The target is a Zona occludens toxin N-terminal domain-containing protein from Bacillales, possibly a single domain of it. Its sequence: MNVMAFTGFLGSGKTAGASVFAKAYQQRSGCTLYSNYGLQGAKMFSKLDDFKDIARQPSSILVLDEAHMDFDARSFSSNHVKFFTQVSYYLRKMRCTLILTTPNFGDIDSRIRGITNILVQVTKRNGYFYYDMFDLQSDRFLKTMRFRVENLEYYGEQIFDTTKMVTPIEIPDKKGDFKDFLDELKLISENYSVSAARQSPLAVGV

The binder is a nanobody, numbered sequentially along its chain. It starts as: DVQLQESGGGLVQAGGSLRLSCAASGSITDMNRVGWWRQAPGKEREFVARIDEDGNKRLADSVKGRFTISIDSAENTLALQMNRLKPEDTAVYYCFALHDIYYWGQGTQVTVSS

Predicted structure:
């Protein structure tokens, strides 16, 4: 699994839920955590070049809040298209799980929608946040998780600033700069796989 | 906001056929996917069939060869043709659409008697 999306209206608990999921997954796996919104315990992710740091980690989780600002279906940069046409490949090569939040899953570029493994529909009712999880690749309902609103909001205030505005990821405009980024990213990922194989015959490619 | 209304459910003998219909308030052809789930008493909700935004169809293995899913773009309706029905097909059938979130109809009862 490489891509998980939290969808729901503003104030529905999608960012808090994504944050809880990411931190719980980090604790179980030991992944390095990255975010674009100042999640506690995460390294800041603000530009495409930051994927080089991700590629050097054994495994990583990247949480992108308000991902529709970066993946808007109506915004077509040549470099956006090139990267996101093969985003599943790149995430796998970097051993990176992407978690994103959006108010409207339909506003996300169709290429990102097409590789989304898990969709989490977030609603708020009867004093609870509900997280209905769907496997989009197999068309299966997985489960519903719920948290009391006051508990999750209190926890969220401890781990990120709910008032902070998220800005779009900086992506190189020039084709040569973007190609150089992709070439370097591939090299870093290839060198990691060789190094991991030499350190442990049983730890190749996981 | 998408509103979905199912119709066509009922009681049928094993081996019989039913056609379910789902009317939608929003354009069905603009959805990420549209389809049918069902829920039998005491069981989890189960995927039946869907059409994605590219027009690709997927059906559950339990209904392949017996059920057909289609869209009538002019009527803005989704249909499920159910042939060679079995008692195991007895369930409440829900129309769904994925746009910004999942939307569900109220469901229509299908009962297959032996």
């Amino acid at each position: 699994m490489n891509v998980m999306a939290f969808t729901g209206f503003l104030g529905s608990g999608k960012t808090a839920g994504a944050s809880v999921f990411a931190k719980a997954y980090q604790q179980r796996s030991g992944c390095t955590l990255y975010s674009n919104y100042g999640l506690q315990g995460a390294k800041m992710f603000s530009k495409l070049d930051d994927f080089k740091d991700i590629a050097r980690q054994p495994s990583s989780i990247l949480v992108l809040d308000e991902a529709h600002m970066d993946f808007d279906a109506r915004s077509f940069s040549s470099n956006h298209v090139k990267f996101f046409t093969q985003v599943s490949y790149y995430l796998r090569k970097m051993r990176c799980t992407l978690i994103l939040t959006t108010p409207n899953f339909g506003d996300i570029d169709s290429r990102i929608r097409g590789i989304t493994n898990i969709l989490v529909q977030v609603t708020k009712r009867n004093g609870y946040f509900y997280y209905d999880m769907f496997d989009l690749q197999s068309d299966r309902f997985l489960k519903t998780m719920r948290f009391r609103v006051e508990n999750l909001e209190y926890y969220g205030e401890q781990i990120f600033d709910t008032t902070k505005m998220v800005t779009p990821i900086e992506i190189p405009d020039k084709k040569g700069d973007f190609k150089d980024f992709l070439d370097e990213l591939k090299l870093i990922s290839e060198n990691y796989s060789v190094s991991a194989a030499r350190q442990s015959p049983l730890a190749v490619g996981v | 906001d998408v509103q979905l209304q199912e119709s066509g459910g009922g009681l049928v003998q094993a081996g019989g056929s039913l056609r379910l219909s789902c009317a939608a308030s929003g354009s069905i052809t603009d959805m990420n996917r549209v389809g049918w789930w069902r829920q039998a008493p005491g069981k989890e909700r189960e995927f039946v069939a869907r059409i994605d935004e590219d027009g690709n169809k997927r059906l559950a293995d339990s209904v392949k060869g017996r059920f057909t899913i289609s869209i009538d773009s002019a009527e803005n309706t989704l249909a499920l043709q159910m042939n060679r029905l079995k008692p195991e097909d007895t369930a409440v059938y829900y129309c769904f659409a994925l746009h910004d979130i999942y939307y569900w109809g109220q469901g229509t009862q299908v009962t297959v008697s032996s």

The target site spans helix residues F105, G106, S110 and R113, strand residues T7, L119, Q121, F134 and D139 to F141, and loop residues G8, F9, P103, N104 and L136 to S138. Every structure and binding outcome here is computed, not measured. Each round tests swaps in the nanobody against the reference, the best design so far.

Binder N32, in CDR1, only grazes target F105 and R113. What is the expected binding outcome of N32L?

Result: Probably improved binding, and this becomes the reference. L32 rests against F105, G106 and R113, likely because leucine suits the aromatic ring and the arginine's hydrocarbon stem better than a polar amide does.

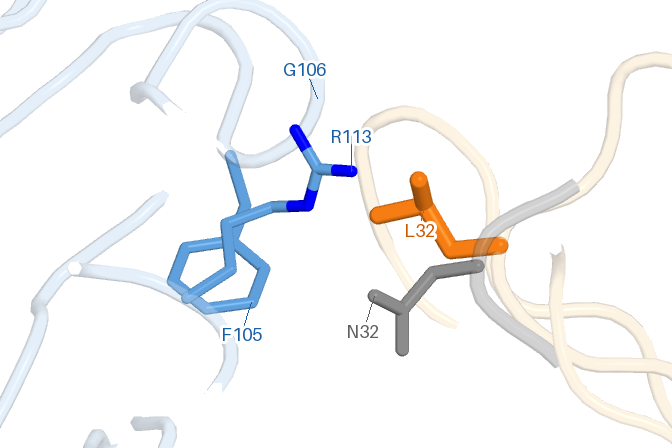
N32L beside target F105, G106 and R113, with the old side chain gray, the new one orange and the target blue. Throughout, dashed lines are the polar contacts of just the one model drawn; the description keeps to bonds found in a majority of the models.

In CDR3, D100 touches target F9 and N104, and Y102 touches L119, F134 and L136. Their backbones hydrogen-bond to T7 and Q121, respectively. Is D100Y/Y102N predicted to bind more strongly or more weakly than the reference?

Result: Much more weakly, with no reliable pose. Added bulk at 100 or lost hydrophobic surface at 102 could be responsible.

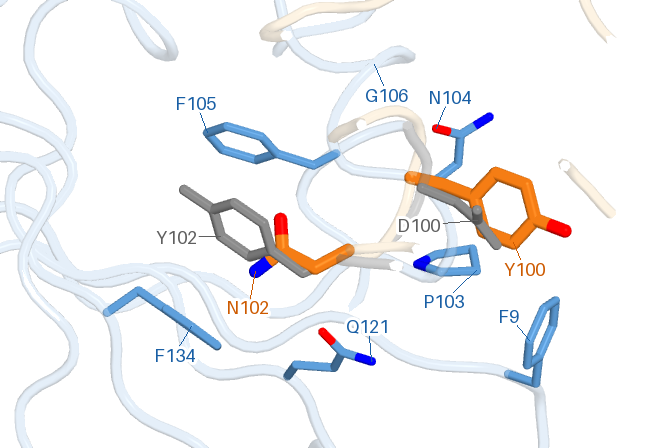
D100Y/Y102N with target F9, P103 to G106, Q121 and F134.

R58, in CDR2, hydrogen-bonds to target S138's backbone and forms a salt bridge with D139, while H99, in CDR3, brushes N104 and G106. Is R58Y/H99A a predicted gain or loss for binding?

Result: Seemingly a large loss, and the binder cannot be placed confidently. Removing a positive charge beside D139 is a plausible cause, though H99A may contribute.

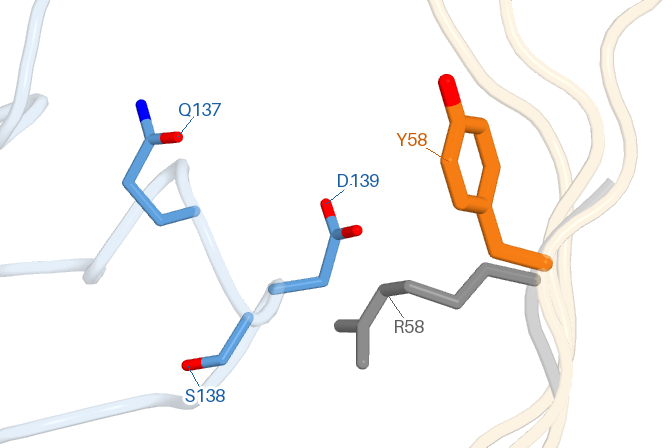
R58Y near target Q137, S138 and D139.

I28, in CDR1, has no lasting target contact, and D100 still meets T7, F9 and N104. What is the expected binding outcome of I28L/D100N?

Result: Probably improved binding, so both swaps carry forward. L28 also makes no lasting contact, and N100 keeps T7 and N104 but lets go of F9. The swap at 100 removes a charge while preserving shape, but the contacts do not explain the gain.

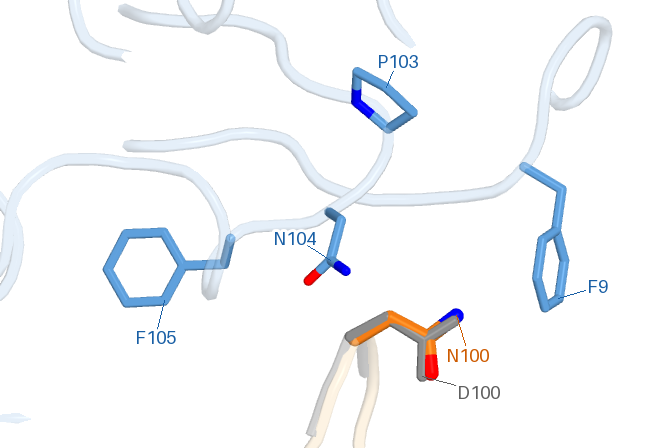
D100N near target F9, P103, N104 and F105.

R33, in CDR1, lies against target L136, hydrogen-bonds to its backbone and pairs with D139. E53, in CDR2, pairs with R113. Is R33N/E53R modelled as a stronger or weaker binder than the reference?

Result: Weaker. N33 has no stable contact, and R53 puts a positive charge near the positive R113. Both salt bridges disappear, and either change could account for the decline.

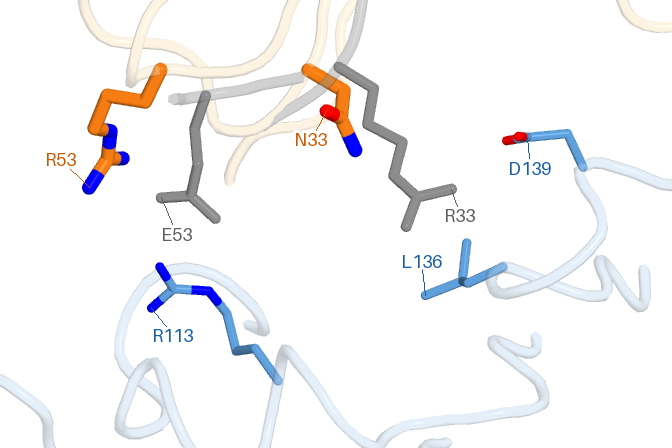
R33N/E53R with target R113, L136 and D139.

N56, in CDR2, makes no persistent contact. Y102 now touches target F134 and keeps its backbone bond to Q121. Does N56K/Y102F look like a gain or a loss in predicted binding?

Result: Seemingly a gain, giving a new reference. F102 contacts L119, F134 and L136, and framework W37 settles against D139 to F141, although R58 leaves S138. Dropping the hydroxyl may suit this hydrophobic patch. K56 has no steady contact, but its contribution cannot be excluded.

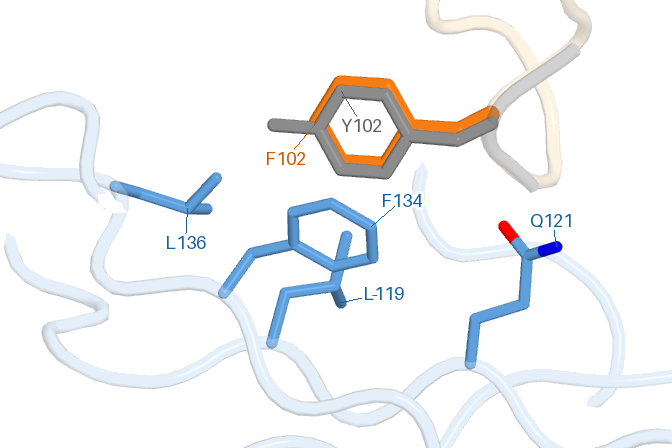
Y102F with target L119, Q121, F134 and L136.

L32 sits against target F105, G106 and R113, R50 in CDR2 forms a salt bridge with D139, and F102 covers L119, F134 and L136. What is the expected binding outcome of L32I/R50W/F102V?

Result: Probably diminished binding. I32 keeps F105 and R113, and W50 hydrogen-bonds to D139 but offers no charge. V102 contacts only Q121, perhaps being too short for the hydrophobic patch. The changes at 50 and 102 are both plausible costs.

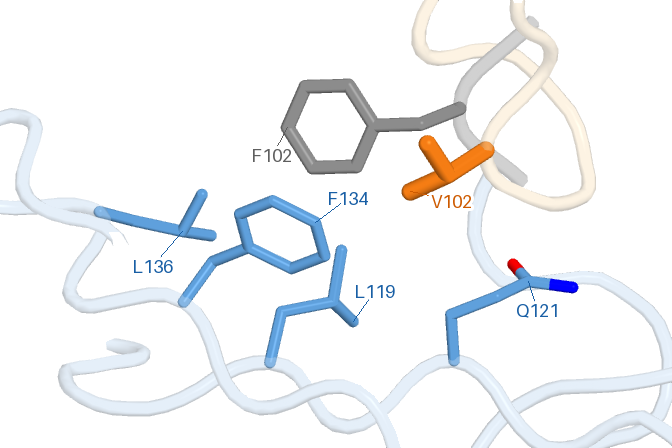
F102V with target L119, Q121, F134 and L136.

D30, in CDR1, makes no sustained contact with the target. Is D30S predicted to be a stronger or weaker binder than the reference?

Result: Neither, about on par, so the reference stays. S30 makes no sustained contact either, which probably explains why losing this charge matters little.

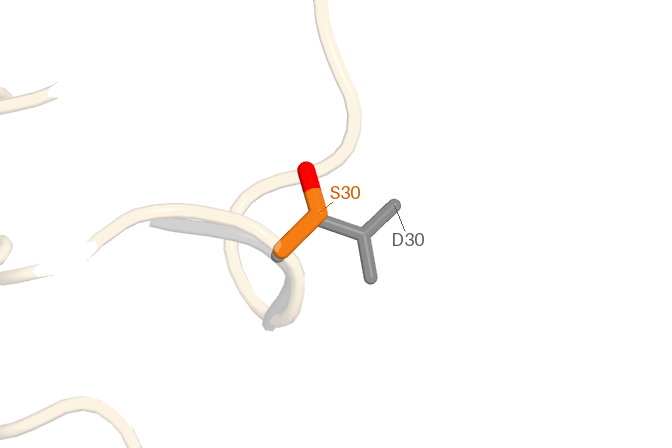
D30S, with no target residue close enough to draw.

L32 meets target F105, G106 and R113, R33 holds L136 and D139, and L98 in CDR3 touches L119. Would you expect L32F/R33E/L98I to be a gain or a loss for binding?

Result: Seemingly a large loss, with no dependable pose predicted. A glutamate at 33 would likely repel D139, though the larger ring at 32 or the altered branching at 98 might also fit poorly.

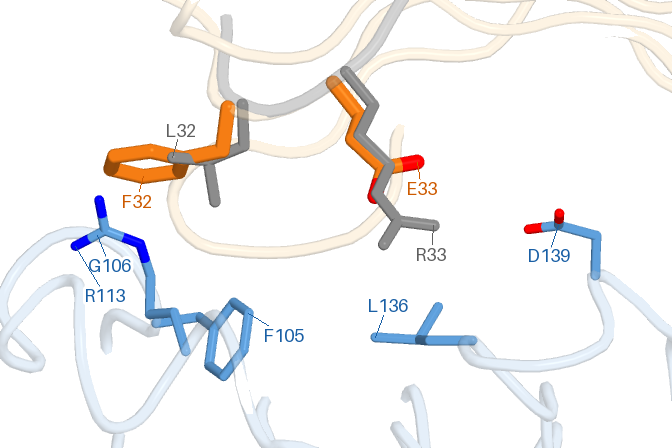
L32F/R33E with target F105, G106, R113, L136 and D139.

R33 engages target L136 and D139, L98 leans on L119, and F102 lies over L119, F134 and L136. What is the expected binding outcome of R33K/L98V/F102Y?

Result: Probably much diminished binding, and the pose is uncertain. Earlier references accommodate Y102, so suspicion falls more on the shorter valine or on lysine, which keeps arginine's charge but lacks its broad hydrogen-bonding head.

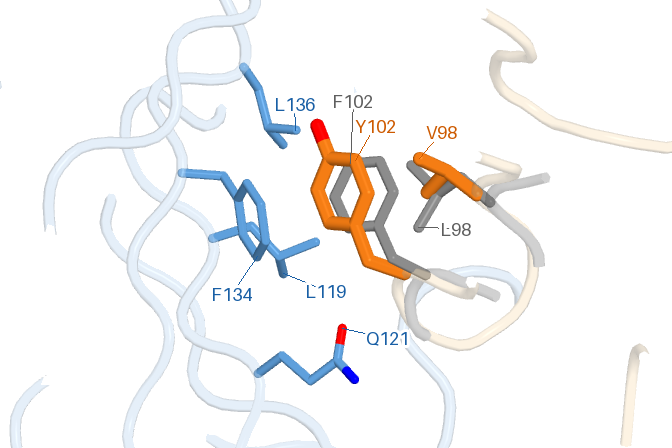
F102Y/L98V with target L119, Q121, F134 and L136.

R58 forms a salt bridge with target D139. Is R58D modelled as a stronger or weaker binder than the reference?

Result: Far weaker, with no trustworthy placement. This lone swap shows that position 58 matters in the predictions, probably because attraction to D139 turns into repulsion.

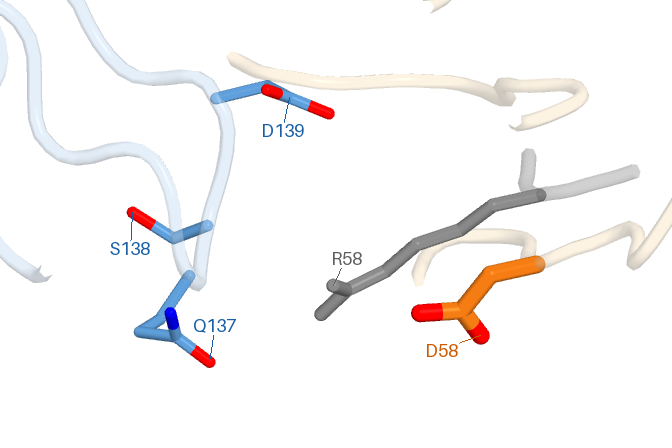
R58D near target Q137, S138 and D139.

L32 touches target F105, G106 and R113, H99 skims N104 to G106, and F102 contacts L119, F134 and L136. Is L32I/H99R/F102I a gain or a loss in predicted binding?

Result: Seemingly a gain, and all the swaps enter the reference. I32 keeps F105 and R113, while I102 fits against L119, Q121 and F134, reaching hydrophobic residues that valine misses. R99 and N100 form backbone-to-backbone hydrogen bonds with G106 and F105, respectively, and L98 regains F105. CDR3 may be better seated, but no single swap can be credited.

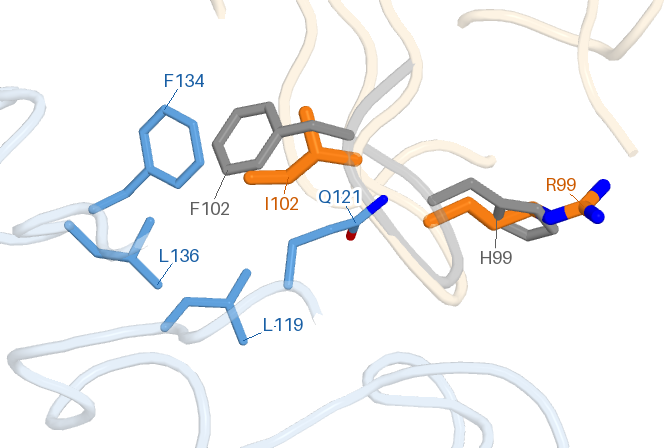
F102I/H99R with target L119, Q121, F134 and L136.

I32 rests on target F105 and R113, R58 bonds to D139 and Q137's backbone, and R99's backbone pairs with G106. What is the expected binding outcome of I32T/R58E/R99K?

Result: Probably much diminished binding. K99 preserves the backbone bond, T32 trades packing for a hydrogen bond to R113, and E58 loses steady contact. Given R58D, the acid at 58 is the leading suspect.

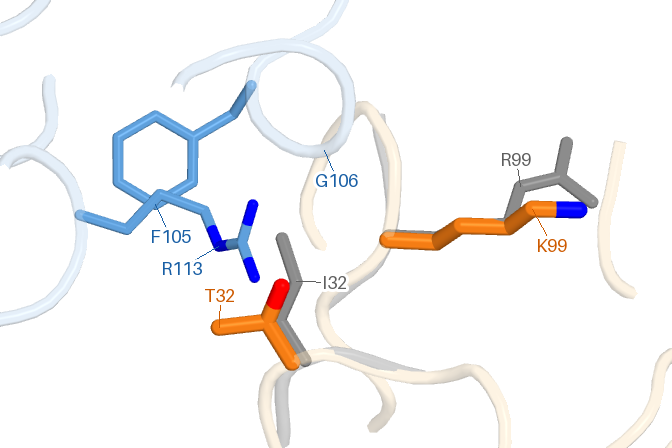
R99K/I32T with target F105, G106 and R113.

R50 and R58 both form salt bridges with target D139, and R58 also hydrogen-bonds to Q137's backbone. Is R50I/R58K predicted to bind more strongly or more weakly than the reference?

Result: Much more weakly. K58 keeps its salt bridge but loses Q137, and I50 merely presses against D139. A hydrophobic side chain is probably a poor partner for that acid, and lysine may not fully replace arginine.

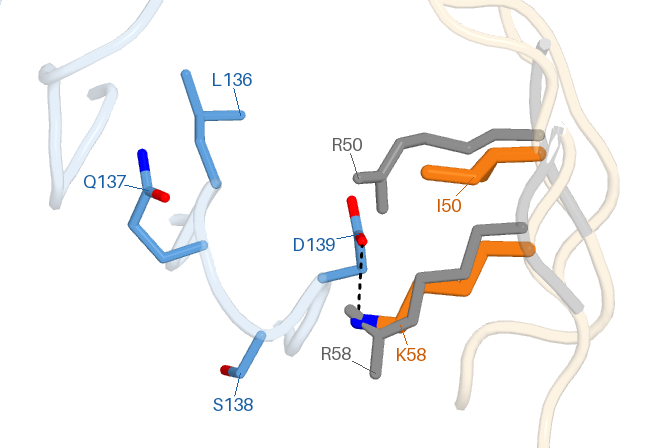
R58K/R50I with target L136, Q137, S138 and D139.

R33 holds target L136 and D139, R50 pairs with D139, and E53 pairs with R113. Would you expect R33F/R50Y/E53H to be a gain or a loss for binding?

Result: Seemingly a large loss, and no convincing pose is predicted. Rings replace charged side chains throughout, likely leaving D139 and R113 short of partners.

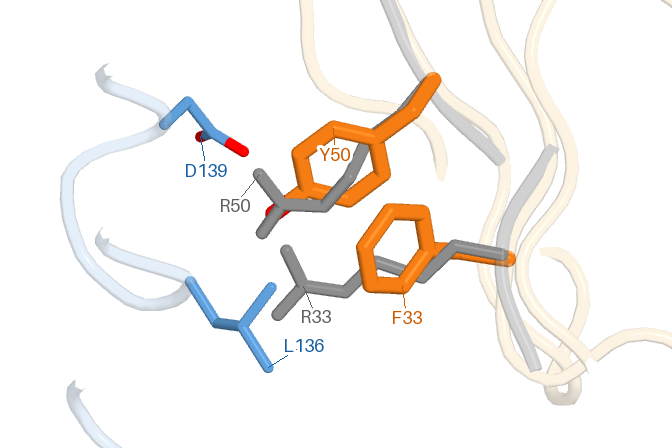
R33F/R50Y near target L136 and D139, with the variant laid onto the earlier design's pose.

The best design overall carries I28L/N32I/N56K/H99R/D100N/Y102I. It has a confidently modelled interface and is predicted to bind far better than the start. Its sequence: DVQLQESGGGLVQAGGSLRLSCAASGSLTDMIRVGWWRQAPGKEREFVARIDEDGKKRLADSVKGRFTISIDSAENTLALQMNRLKPEDTAVYYCFALRNIIYWGQGTQVTVSS

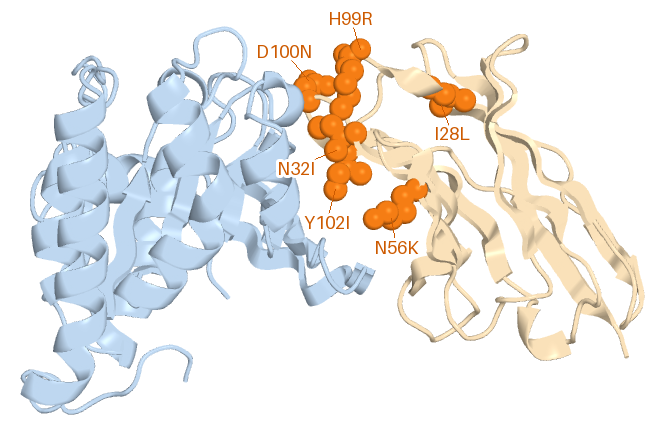
The final complex, with the target pale blue, the binder pale orange and side chains that differ from the start as orange spheres.

So what does this target want from a binder? The predictions favor arginines at binder positions 33, 50 and 58 around target D139, and glutamate at 53 opposite R113. Every variant that replaces one of them fares worse, even with lysine, though only 58 is tested alone.

They also favor hydrophobic side chains: leucine or isoleucine at 32 against F105 and R113, leucine at 98 against F105 and L119, and isoleucine or phenylalanine at 102 against L119 and F134. In the best design, CDR3 positions 99, 100 and 102 add backbone hydrogen bonds, and I101 meets T7 to F9 and Q121. Framework W37, F47 and W104, never varied here, lie along F134 and D139 to F141.

The predictions argue most clearly against an acid facing D139 and, less certainly, against a positive charge at 53 or a small side chain at 102.